Side-chain substitutions in a nanobody designed against a FeoA-like protein

The target was a ferrous iron transporter FeoA-like domain-containing protein from a Thermoprotei archaeon. Its binding site comprised a largely hydrophobic helical surface and a neighboring loop. All structures and binding effects were computed rather than measured.

Target sequence: MPSLSVNNKVFRITEVRGGLSLLQKLIPFGIYPGAKIKVLSIGRKGVLIEVNNSIVFLDNKIFSKIYYRG

Starting nanobody sequence: QVQLQESGGGLVQPGGSLRLSCAASGSTAGILYRGWYRQAPGKQREQVATILFNGYIDYADSVKGRFTISRDNAKNTVYLQMNSLKPEDTAVYYCNAFSRRNRLSTTNSWGQGTQVTVSS

Structure prediction before any mutation:
Amino acid sequence: MPSLSVNNKVFRITEVRGGLSLLQKLIPFGIYPGAKIKVLSIGRKGVLIEVNNSIVFLDNKIFSKIYYRG
Amino acid sequence: QVQLQESGGGLVQPGGSLRLSCAASGSTAGILYRGWYRQAPGKQREQVATILFNGYIDYADSVKGRFTISRDNAKNTVYLQMNSLKPEDTAVYYCNAFSRRNRLSTTNSWGQGTQVTVSS
């Protein structure tokens, strides 16, 4: 909703650290090296991101293993 | 379901080269990544190389600089070029495809394996 009308920055994932087991869990949601994401909200327990026109919540442990750049 | 057929294994001297092939058939449109794994006697299966649907590639540290994964999408085939082979590369090599079964589930498919033996 609010993320589309303002200066929401699109990031590109450069690396997913956590081996193939983590990648297997994330790739079906569109989270993989080379994917584009928007960071919608950063909270105490995790991060809401937009990917593949869907909203995904990632806890802090998982999000810490995702590397990205603007 | 995806069916995988490996070929190209064999016996080679240290320092030699082999090229493995893995042809995929069946429901290939849902493949998220393909890869090569290997298993030596008495050891756990380990990842060797992985190529994602978007072309991103990852290698095990032990093979970086010596092995190259590539693909030919027209033939639904993935290759592993293995150069500078060492005795520790001796293993059964398996190709793998990780794919969607449906909107909510995924599955792994494995080939039958091809033996690579590197002996002096």

The target presented L20, L23, Q24, I27 and P28 on the helical surface, and Y32 and P33 in the loop. Each nanobody variant was compared with its parent, the best design up to that point.

1. Variant R100I was predicted to be strongly affinity-lowering. In the parent, R100 of the CDR3 loop lay against target P28 and hydrogen-bonded to its backbone. An isoleucine side chain is shorter and cannot donate that bond, which may explain why no reliable binding pose emerged.

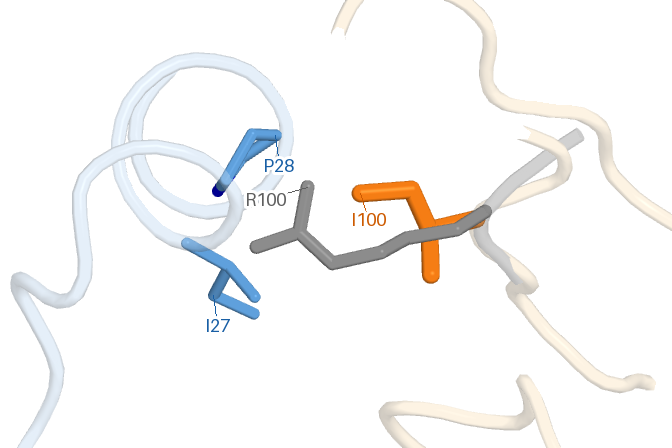
R100I beside target I27 and P28, with the old side chain in gray, the new one in orange and target residues in blue. In every panel, a dashed line is a polar contact in that particular model; only those that persist from model to model count as bonds in the text.

2. Applied to the parent, N108F was predicted to disfavor binding greatly. N108, in CDR3, had only grazed target Q24, and the variant could not be placed confidently on the target. A bulky, nonpolar ring may have been a poor neighbor for the glutamine amide.

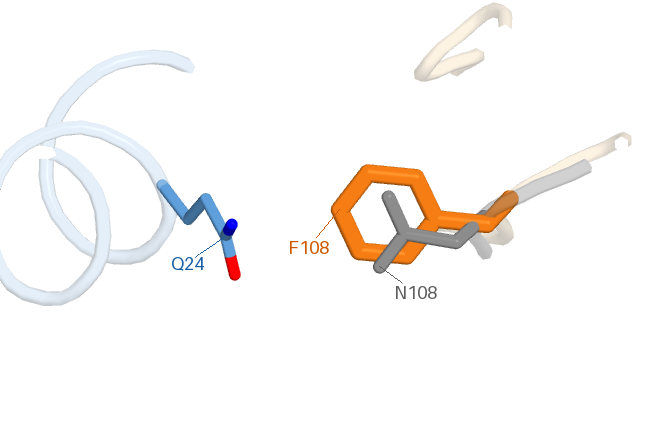
N108F beside target Q24.

3. Predicted affinity for the A29S variant stayed about the same. Neither alanine nor serine at this CDR1 position made a steady contact with the target, so the added hydroxyl apparently found no partner there. The substitution was not kept.

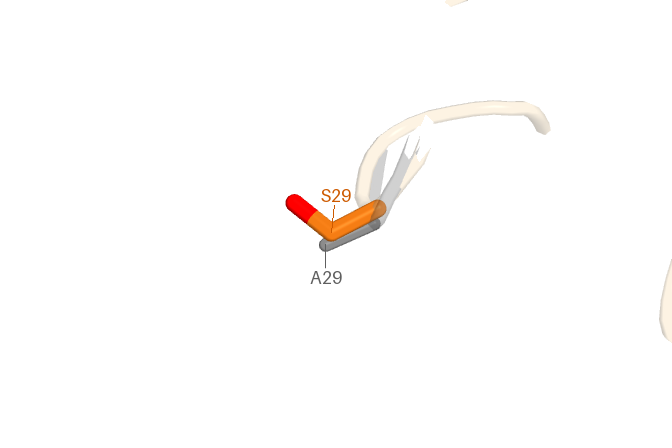
A29S, with no target residue close enough to draw.

4. The expected effect of L52N on affinity was severely detrimental. L52, in CDR2, had rested against target L23 and I27, whereas the variant gave no dependable complex. Asparagine is close to leucine in size, which suggested a cost for placing a polar amide against these hydrocarbon side chains.

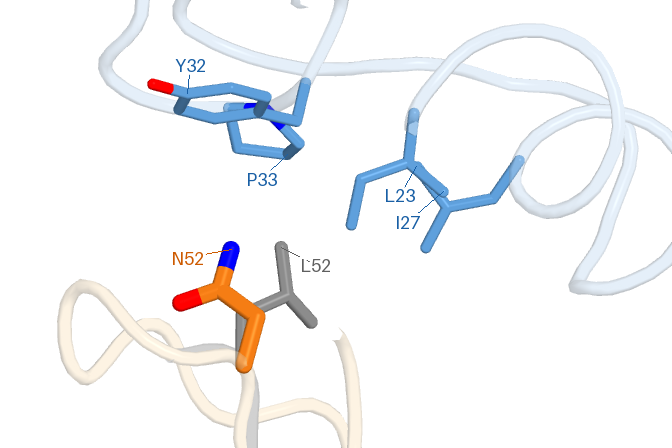
L52N, overlaid on the parent's pose, with target L23, I27, Y32 and P33.

5. With N54G in place, modelled binding was far weaker than for the parent. N54, in CDR2, had contacted target Y32 and hydrogen-bonded to the backbone of target P33. Glycine removes the side chain and loosens the main chain, and either change could have left the pose as uncertain as it was.

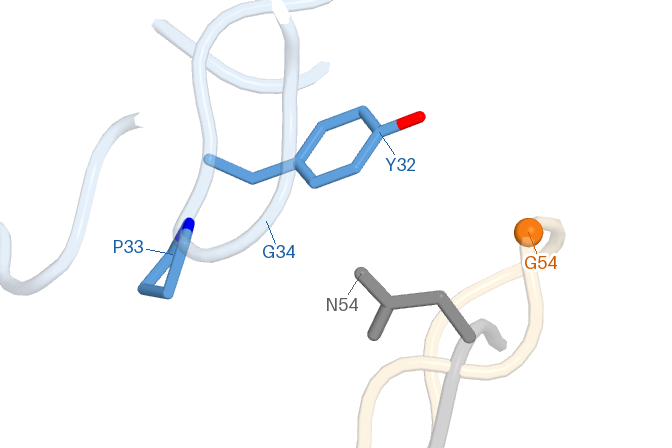
N54G beside target Y32, P33 and G34.

6. In short, F53I was predicted to bind much worse. The ring of F53, in CDR2, had bridged target I27 on the helix and target Y32 in the loop. Isoleucine kept the hydrophobic character but yielded no convincing pose, suggesting that the ring's reach or flat face mattered.

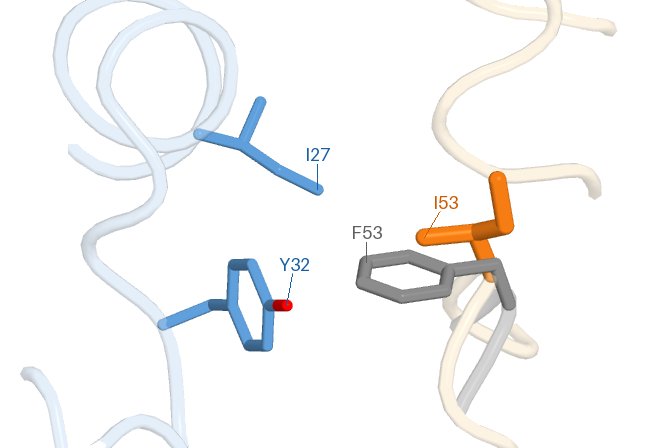
F53I beside target I27 and Y32.

7. Variant R100L was predicted to be affinity-lowering. Leucine lost the hydrogen bond to the backbone of target P28 and only brushed that residue, while binder F53 lost its contact with target I27. The penalty was smaller than for R100I, perhaps because leucine branches farther from the backbone and was easier to accommodate.

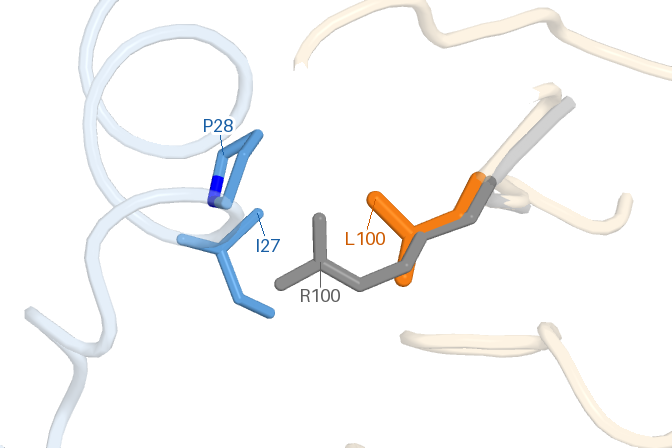
R100L beside target I27 and P28.

8. Introduced into the parent, N108V strongly disfavored computed binding. The parent's asparagine had lightly touched target Q24, but with valine the nanobody had no well-defined placement. Since small and large hydrophobic residues both fared badly here, lost polarity was a likelier cause than bulk alone.

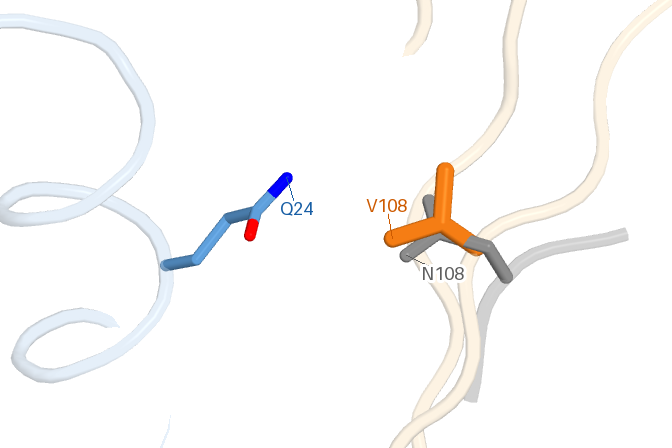
N108V beside target Q24.

9. Predicted affinity for the F98T variant went down sharply. F98, in CDR3, had lain across target Q24 and I27. The small, polar threonine probably could not cover the same stretch of helix, and no trustworthy pose was found.

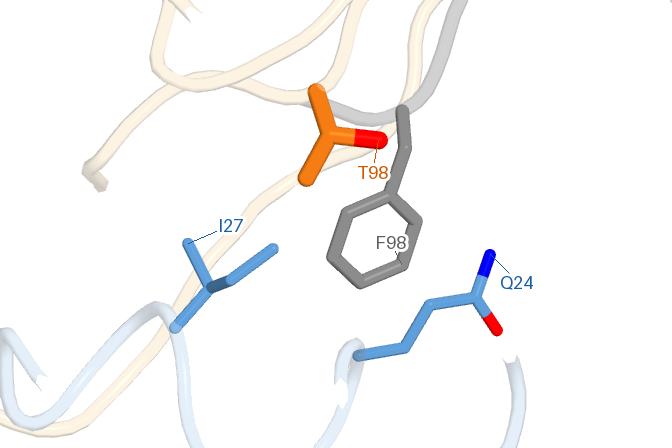
F98T beside target Q24 and I27.

10. The computed effect of L52V on affinity was highly detrimental. The parent's contacts with target L23 and I27 gave way to an uncertain arrangement. Valine is nonpolar but shorter than leucine and branched at the beta carbon, so this position appeared to need suitable length and shape as well as hydrophobicity.

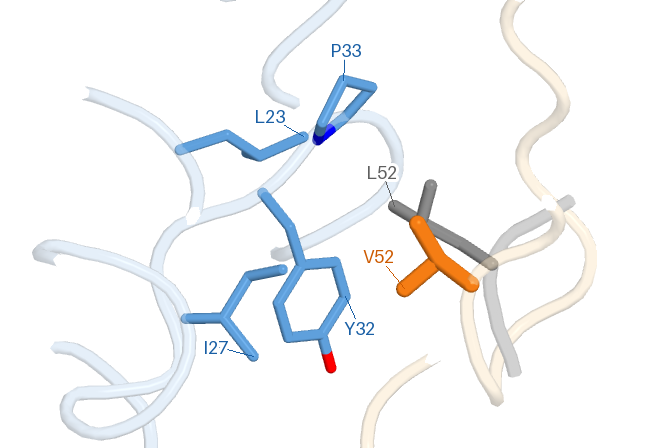
L52V beside target L23, I27, Y32 and P33.

11. With F53V in place, binding was predicted to be much weaker than for the parent. Valine was presumably too short to span target I27 and Y32 as phenylalanine had, and the complex could not be modelled with confidence. Neither branched aliphatic residue had stood in for the ring.

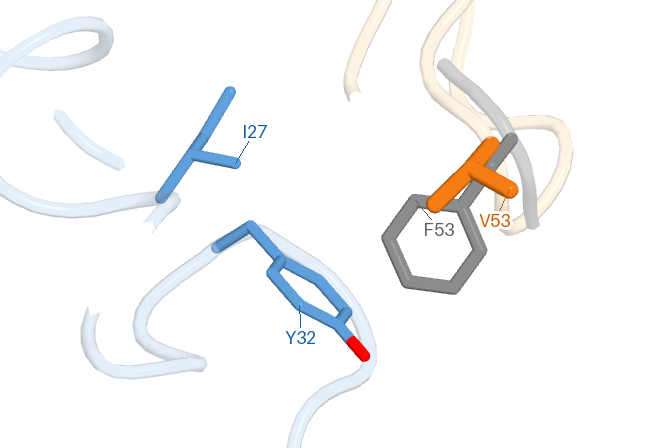
F53V beside target I27 and Y32.

12. For F98I, the prediction was simple: likely far worse binding. The ring that had covered target Q24 and I27 was gone, and no credible pose remained. Taken with F98T, this pointed to a need for a broad aromatic surface, since a nonpolar replacement also fell far short.

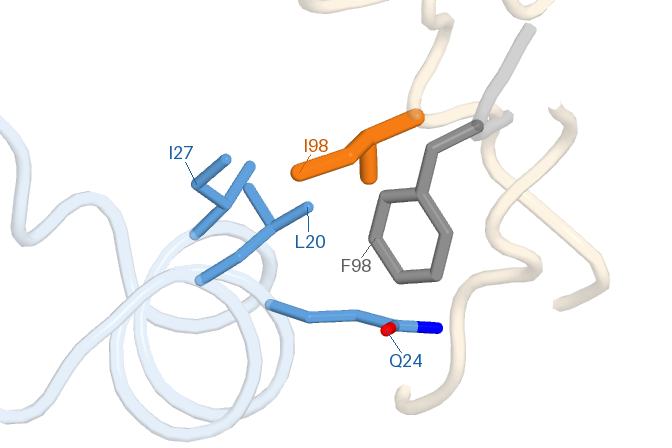
F98I beside target L20, Q24 and I27.

13. Variant N102S was predicted to be roughly affinity-preserving. This CDR3 position had no persistent contact with the target before or after the substitution, which probably explained its tolerance. The starting design remained the parent.

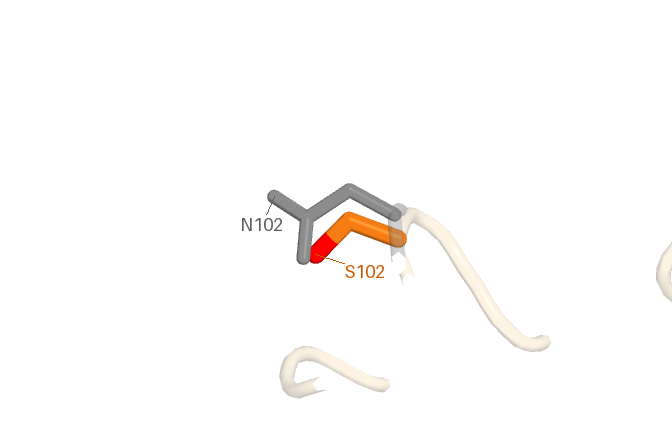
N102S, with no target residue close enough to draw.

14. Applied to the parent, L32Y favored predicted binding. Binder L32, in CDR1, had contacted only target I27, whereas tyrosine reached both I27 and P28. Aromatic rings often stack well against proline, which may account for the gain. In exchange, binder R100 and T106 lost their contacts with target P28, including the backbone hydrogen bond from R100. The variant became the new parent.

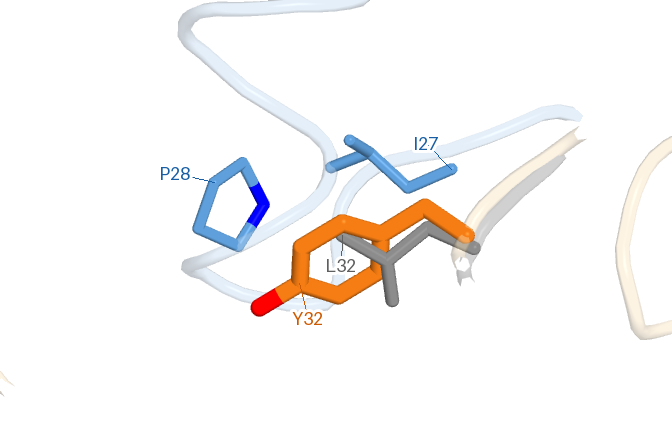
Binder L32Y beside target I27 and P28.

15. Predicted affinity for A29S, now made in the L32Y parent, stayed essentially the same. Once again neither alanine nor serine engaged the target consistently, and alanine was retained.

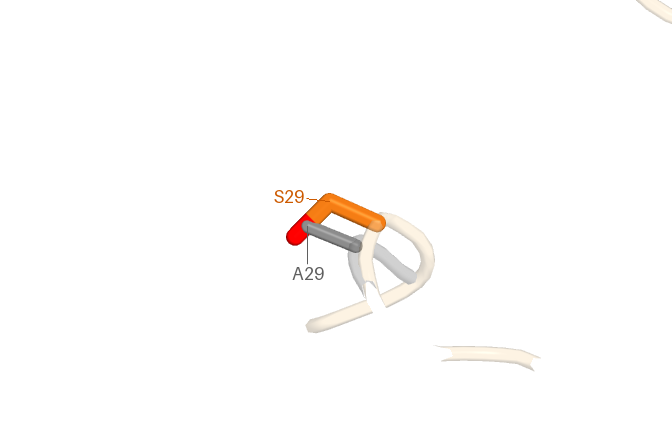
A29S, with no target residue near enough to be shown.

16. The expected effect of N108D on affinity was beneficial. Where asparagine had made only a glancing contact with target Q24, aspartate formed a hydrogen bond. Its carboxylate is a stronger acceptor on a side chain of almost the same size, and probably suited the glutamine amide in a way that phenylalanine and valine could not. The substitution was kept.

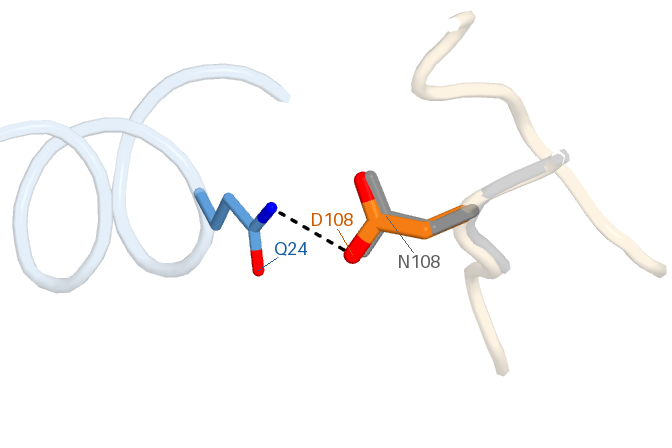
N108D beside target Q24.

The best design overall carried L32Y and N108D. Its predicted binding was far better than that of the starting nanobody, although the modelled interface was only moderately confident.

Final nanobody sequence: QVQLQESGGGLVQPGGSLRLSCAASGSTAGIYYRGWYRQAPGKQREQVATILFNGYIDYADSVKGRFTISRDNAKNTVYLQMNSLKPEDTAVYYCNAFSRRNRLSTTDSWGQGTQVTVSS

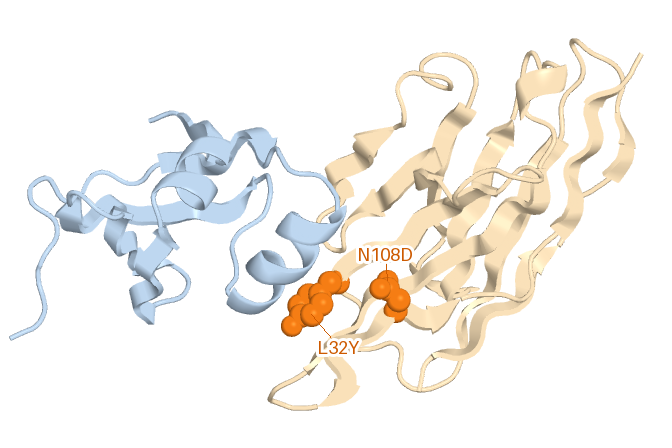
The final complex, with the target in pale blue, the nanobody in pale orange and the side chains introduced by L32Y and N108D as orange spheres.

The predictions favored a binder that surrounded target I27 with large, well-fitted side chains. These were tyrosine at binder position 32, which also reached target P28, leucine at 52, which also met target L23, and phenylalanines at 53 and 98, which extended to target Y32 and Q24 respectively. Around this core they favored polar partners: asparagine at binder position 54 for the backbone of target P33, and aspartate at 108 for target Q24.

Other binder residues shared the final interface but were never varied. Y33 hydrogen-bonded to target Q24 and lay against target L20 and L23, framework residues Y37 and Q47 contacted target L20, and Y56 rested on target P33.

The predictions argued against shrinking the rings at binder positions 53 and 98, placing a shorter or polar residue at 52, removing the side chain at 54, or making 108 hydrophobic. Arginine was preferred to leucine or isoleucine at 100, though this was tested only before L32Y, when it still contacted the target. Serine at 29 or 102, away from the contact surface, made little predicted difference.